Minibinder design against a bacterial DUF2577 protein

The target is a bacterial DUF2577 domain-containing protein, possibly one domain of a longer chain.

Target sequence: MNGYEQIIKLMRQQGEVNNLPVPRLAEMTAPAECDIGDLILDSDDLLVADHLKGELKKGDTVLVQRVNDETYAIIERLVEL

The site combines a largely hydrophobic strand surface with a neighboring loop and the N-terminal helical region. The binder is a three-helix, 66-residue minibinder.

Starting design: SNEEDLKETVKRFLRAYAAGDSERAEEALVEIALIQKEIAEENGMSPLEIIKLLIKVAEEARRELQ

Folding the sequences together gives this model.
Amino acid sequence: MNGYEQIIKLMRQQGEVNNLPVPRLAEMTAPAECDIGDLILDSDDLLVADHLKGELKKGDTVLVQRVNDETYAIIERLVEL
Amino acid sequence: SNEEDLKETVKRFLRAYAAGDSERAEEALVEIALIQKEIAEENGMSPLEIIKLLIKVAEEARRELQ
Repeated sequence: MNGYEQIIKLMRQQGEVNNLPVPRLAEMTAPAECDIGDLILDSDDLLVADHLKGELKKGDTVLVQRVNDETYAIIERLVEL
Repeated sequence: SNEEDLKETVKRFLRAYAAGDSERAEEALVEIALIQKEIAEENGMSPLEIIKLLIKVAEEARRELQ
């Protein structure tokens, strides 16, 4: 791991991330369920960009960002080749 | 401006992601967070307000890359 990669990793892990979390990739496990790595969120925990409403399905990769302790927002759907 | 910087950084993320360049994509995500922090601090924005801005900016960035 080079020095630049170490700096990037540290920034994700430190207080800058906690104050305004870094957007991260996540996977939809159902139309209203999203796996963010350490837990699966459902419609009670999720906000979605208006243009994505009703468009997400299992297997979609999305960009998410934490809003607060209880809520994550799905920012964008990402296309894979 | 900071908002234009945010949009250009989102475009860099989208291009890196589409190219399969995980390292460049991760770098861009970190920069997106830093620019968001600066915008929110300068304008007194709540977490939800800055996320609504990010959604708007990301849509603009995607459209410009089409």

All structures and binding outcomes here are computed, not measured. Each variant is built on the incumbent, the best design so far, and compared with it.

Variant 1. E23→R/K37→D reverses two charges in binder helix 2, where E23 lies near the like-charged target E5 and K37 rests on target L20. The predicted verdict is essentially unchanged binding, and the starting design stays. R23 finds no steady partner and D37 still meets target L20, suggesting that neither charge matters much here.

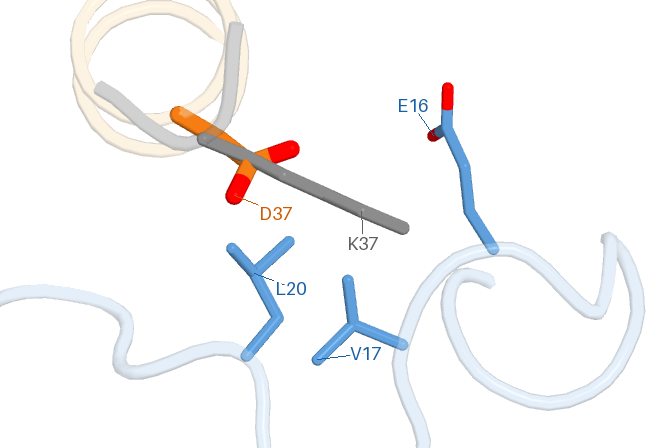
K37→D beside target E16, V17 and L20, with the old side chain gray, the new one orange and target residues blue. Dashes in these pictures mark polar contacts in a single prediction; the text counts only contacts that most of the models share.

Variant 2. Y17→G/V30→A alters a helix 1 tyrosine lying against target L25 and L78, and a helix 2 valine against target I8 and M11. This mutant should bind far less avidly than the incumbent and is dropped. No reliable pose emerges. Both replacements remove hydrophobic surface, and glycine may also loosen the helix.

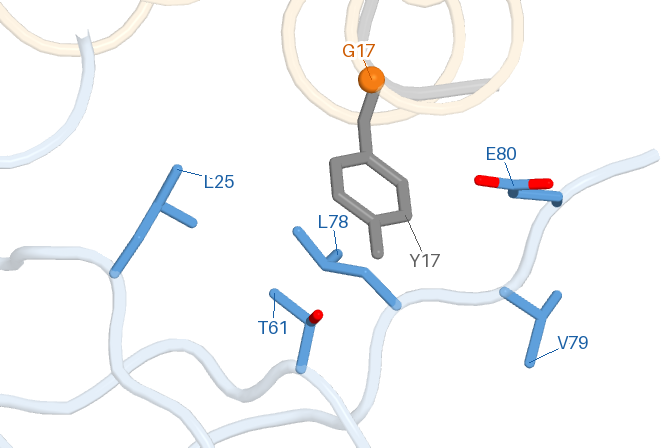
Y17→G with target L25, T61, L78, V79 and E80.

Variant 3. L29→W/A33→Y changes two helix 2 residues, L29 contacting target P23 and L63, and A33 contacting target V22. The pair is expected to weaken the complex greatly and is not kept. The model cannot place the binder with confidence, perhaps because two large rings overfill a close-fitting surface.

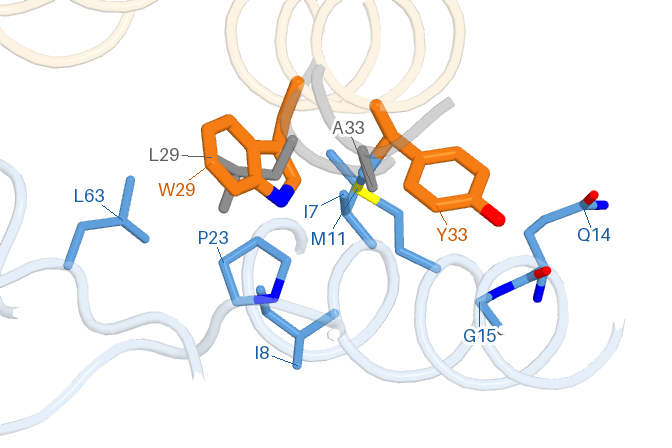
L29→W/A33→Y with target residues including M11, Q14, P23 and L63.

Variant 4. L29→D/I51→V pairs the same leucine with helix 3's I51, which sits on target Q65, V67 and A73. Introducing them sharply lowers predicted affinity, so the incumbent stands. D29 loses target L63 and V51 loses target A73, although binder R62 gains a hydrogen bond to the target R77 backbone. A carboxylate probably suits this nonpolar patch poorly, and valine has less reach.

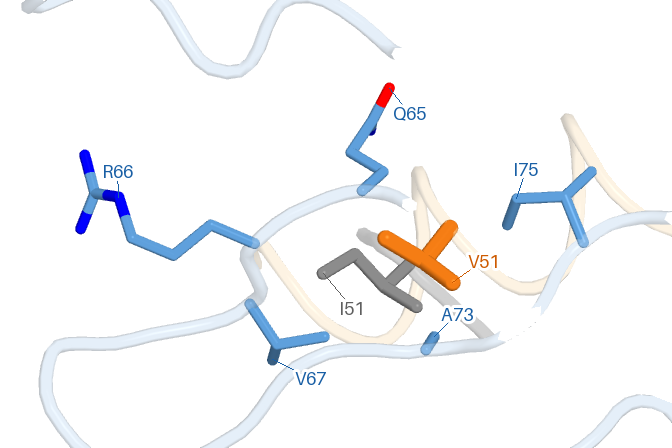
I51→V with target Q65, R66, V67, A73 and I75.

Variant 5. E27→Y/I55→Q replaces a helix 2 glutamate against target Y4 and a helix 3 isoleucine against target A49 and I75. Modelling suggests better binding, and this becomes the incumbent. Y27 only grazes the target's N-terminal region, while Q55 keeps both packing partners and hydrogen-bonds to the target I74 backbone. An amide satisfying an exposed strand edge is a plausible cause, though neither replacement is tested alone.

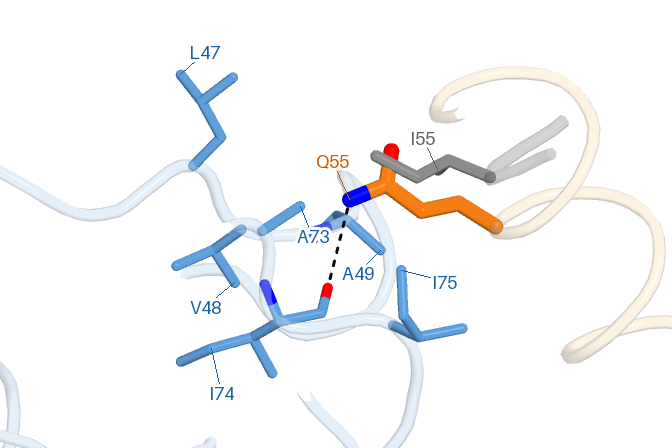
I55→Q with target L47, V48, A49, A73, I74 and I75.

Variant 6. A33→L/L34→R alters helix 2 neighbors: A33 now touches target L20 and V22, and L34 touches target M11. The computed verdict is greatly reduced binding, and the variant is discarded. It has no dependable pose. Leucine may crowd the target loop, or arginine may bring charge into a nonpolar contact.

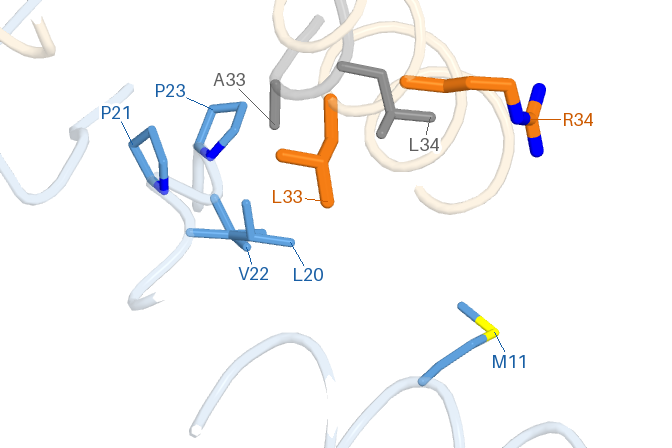
A33→L/L34→R with target M11, L20, P21, V22 and P23.

Variant 7. L29→M/I51→R revisits the leucine on target P23 and L63 and the isoleucine on target Q65, V67 and A73. The mutant should bind much less avidly, leaving the incumbent in place. Its position on the target is uncertain. Methionine is the milder change, so a long, charged arginine against the strands is the likelier culprit.

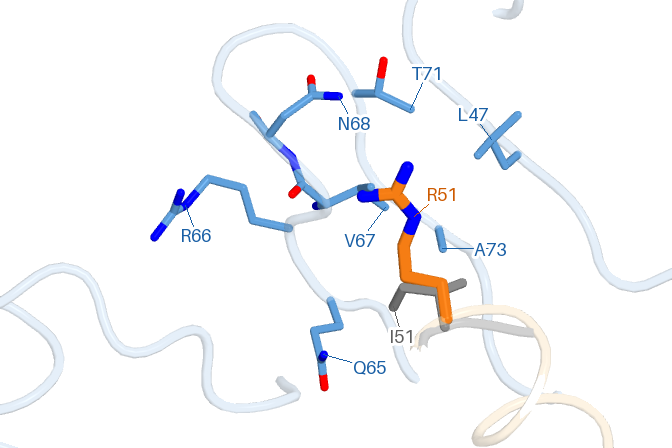
I51→R, with the variant laid onto the earlier design's pose, near target Q65, V67 and A73.

Variant 8. A58→E/Q66→E changes a helix 3 alanine that brushes target I75 and E76, and the terminal glutamine, which has no steady partner. These replacements are expected to weaken the complex severely and are dropped. No trustworthy pose results; repulsion between binder E58 and target E76 is one possible reason.

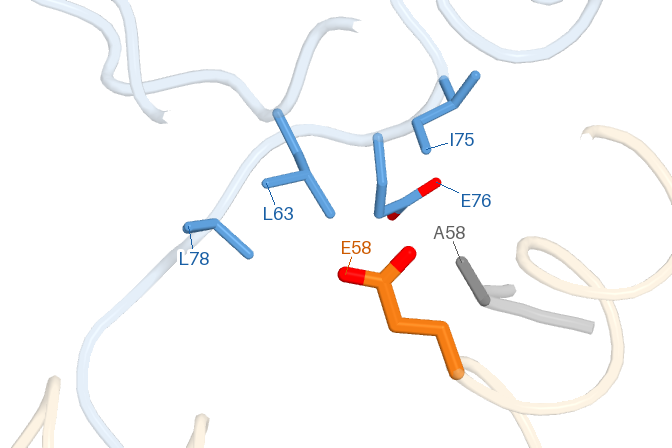
A58→E with target L63, I75, E76 and L78.

Variant 9. I32→L/A58→Y combines that alanine with helix 2's I32, which just reaches target P23. Predicted affinity falls steeply, and the incumbent holds. L32 behaves much as before, while Y58 packs against target L63, I75, E76 and L78. However, binder Q55, E59 and R62 lose packing on target A49, H51 and E76, respectively, and binder E59 nears the like-charged target E76. The ring may prop helix 3 away from its other partners.

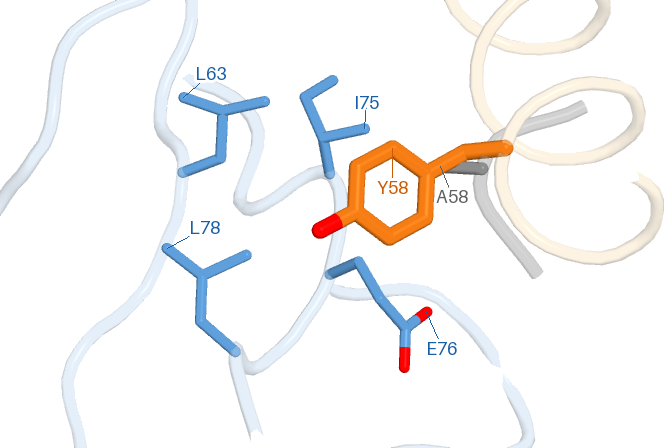
A58→Y with target L63, I75, E76 and L78.

Variant 10. E23→Q/Q55→N changes a glutamate skimming target M1 and the glutamine that contacts target A49, I75 and the I74 backbone. Modelling suggests far poorer binding, so neither is kept. Q23 stays peripheral, and N55 retains only target I75. One methylene shorter, asparagine apparently cannot reach the backbone.

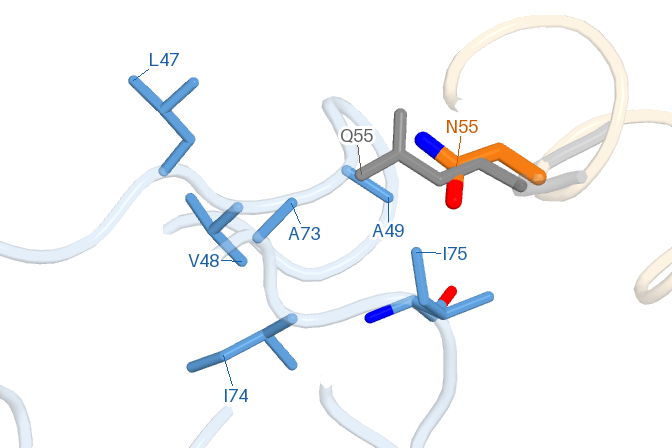
Q55→N with target L47, A49, I74 and I75.

Variant 11. P47→M/R62→K alters both ends of helix 3: P47 lightly touches target V67, and R62 packs and forms a salt bridge with target E76. The predicted verdict is improved binding, making this the incumbent. The pose shifts, and M47 lies on target E16 and L20. K62 keeps the salt bridge and hydrogen-bonds to the target R77 backbone, despite that residue's positive charge. Helix 2 gains packing on target V17, L20 and V22, while binder I51 loses target A73. Either replacement could drive the new fit.

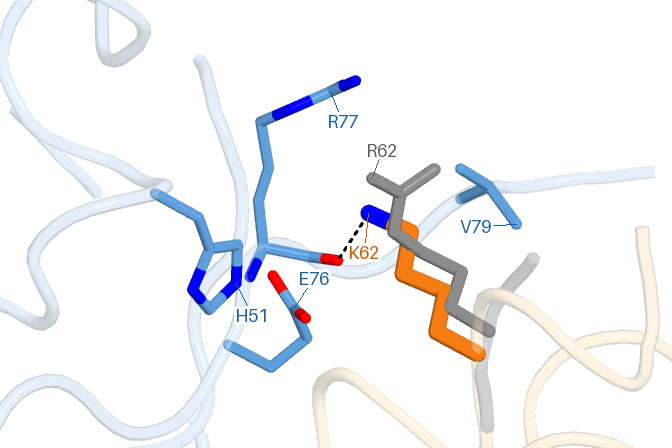
R62→K with target H51, E76, R77 and V79.

Variant 12. Q55→D/K62→R replaces the two binder residues bonded to the target backbone at I74 and R77. The mutant should bind less avidly and is set aside. The pose moves again and both hydrogen bonds disappear, leaving D55 on target I75 and R62 salt-bridged to target E76. Aspartate is short and cannot donate to a backbone carbonyl, which may explain part of the loss.

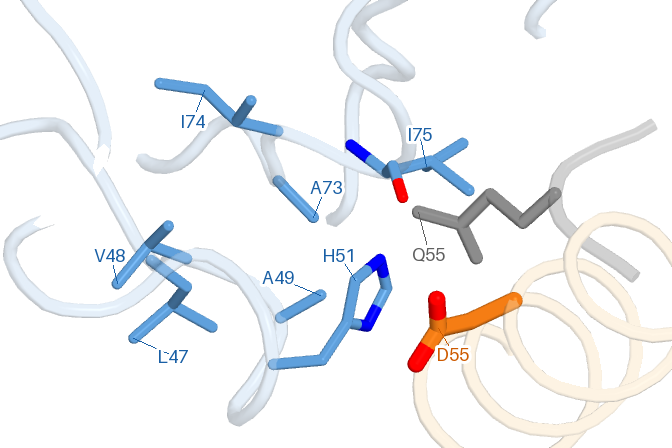
Q55→D with target L47, A49, H51, I74 and I75.

Variant 13. A18→I/L48→H changes a helix 1 alanine against target L81 and a helix 3 leucine at the fringe of target L47 and V67. The pair is expected to leave the complex about as stable, and the incumbent is retained. I18 keeps target L81, H48 settles on target V67, and binder I51 trades target L20 for A73 and I75. The extra packing brings no evident benefit.

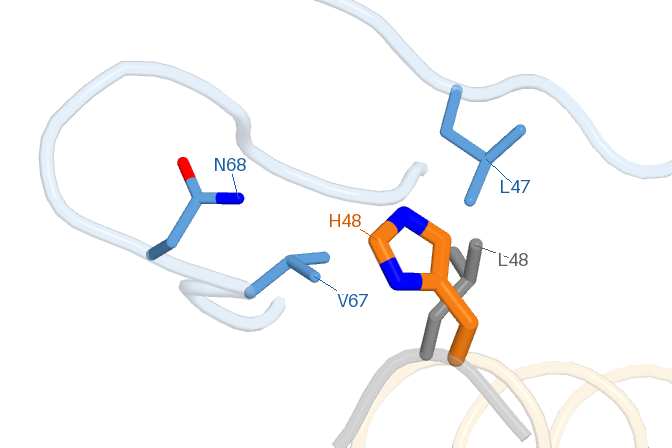
L48→H with target L47, V67 and N68.

Variant 14. V30→W/L65→Y replaces a valine now against target V22 and a leucine, late in helix 3, without a steady partner. Introducing them raises predicted affinity, giving a new incumbent. W30 makes only glancing contact with target V22, but Y65 packs on target L81, as binder L14 and Y17 now do too. Binder K62 exchanges its salt bridge for a hydrogen bond to the target V79 backbone. Enclosing the target's C-terminal leucine probably helps, though W30 may contribute.

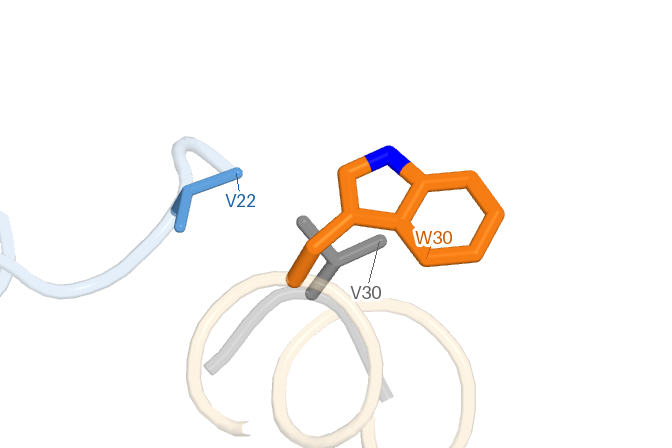
V30→W beside target V22.

Variant 15. A18→H/Y65→L changes two residues that contact target L81. Modelling suggests poorer binding, and the variant is dropped. H18 keeps that contact and bonds to the target V79 backbone, but binder L65, L14 and Y17 all lose target L81. Binder K62 swaps its bond to target V79 for the former salt bridge. This fits Y65 organizing the cluster, although histidine could also disturb it.

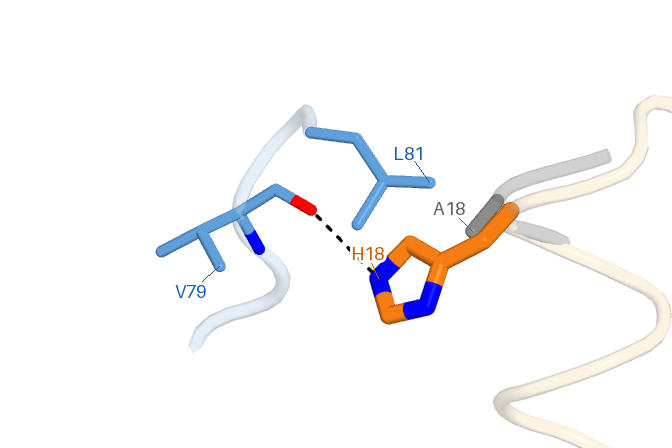
A18→H with target V79 and L81.

Variant 16. W30→V/A33→G shrinks two helix 2 residues, one grazing target V22 and the other resting on it. The computed verdict is reduced binding, so the incumbent remains. V30 meets target I8 and V17, and new salt bridges form with target E5 and R12. However, G33 only skims the loop, binder Q36 and M47 lose target L20, and binder Q55 loses a hydrogen bond to the target L47 backbone. Looser loop packing may outweigh the added ion pairs.

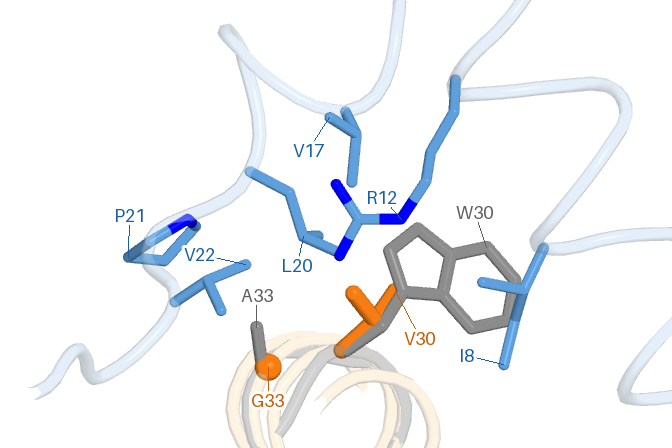
W30→V/A33→G, with the old binder laid onto the new pose, near target I8, V17, L20 and V22.

Variant 17. Q55→I/K62→R restores two starting residues, replacing a glutamine bonded to the target backbone at L47 and I74, and a lysine bonded at R77 and V79. The mutant should bind far less avidly and is not adopted. I55 still packs on target A49 and I75, and R62 forms a salt bridge with target E76, but those backbone bonds vanish, as does binder F13's contact with target L63. The lost hydrogen bonds are the likeliest cause.

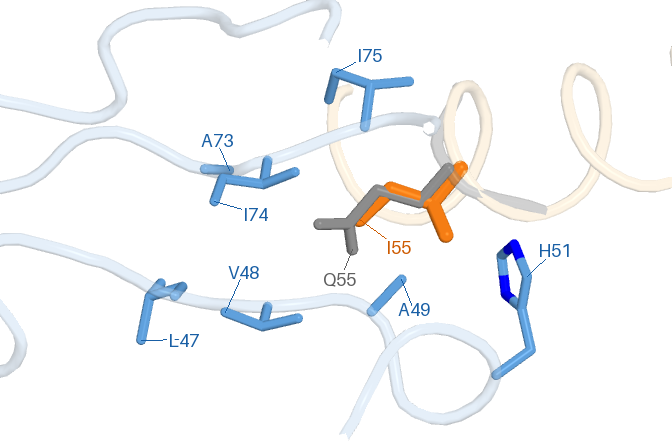
Q55→I with target L47, A49, I74 and I75.

The best design is variant 14, carrying E27→Y/V30→W/P47→M/I55→Q/R62→K/L65→Y. It has a confidently modelled interface and is predicted to bind far better than the start.

Final design: SNEEDLKETVKRFLRAYAAGDSERAEYALWEIALIQKEIAEENGMSMLEIIKLLQKVAEEAKREYQ

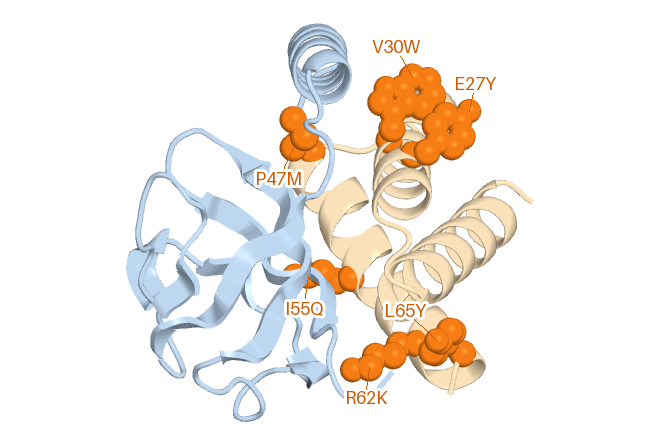
The final complex, with the target pale blue, the binder pale orange and side chains that differ from the start as orange spheres.

The predictions favor a hydrophobic center flanked by hydrogen bonds to the target backbone, though paired replacements leave individual contributions uncertain. Binder F13, Y17, L29, I51 and L54 cover target P23, L25, L63, V67, I75 and L78. Flexible M47 reaches target L20, and aromatic Y65 joins L14, Y17 and A18 around target L81. Position 55 appears to need glutamine's length and amide, and position 62 seems best served by lysine; their backbone bonds track predicted binding better than the salt bridge to target E76 does.

The models also favor keeping alanine at binder positions 33 and 58. They argue against bulky side chains there, glycine at 17 or 33, charge at 29 or 51, and shorter polar residues at 55.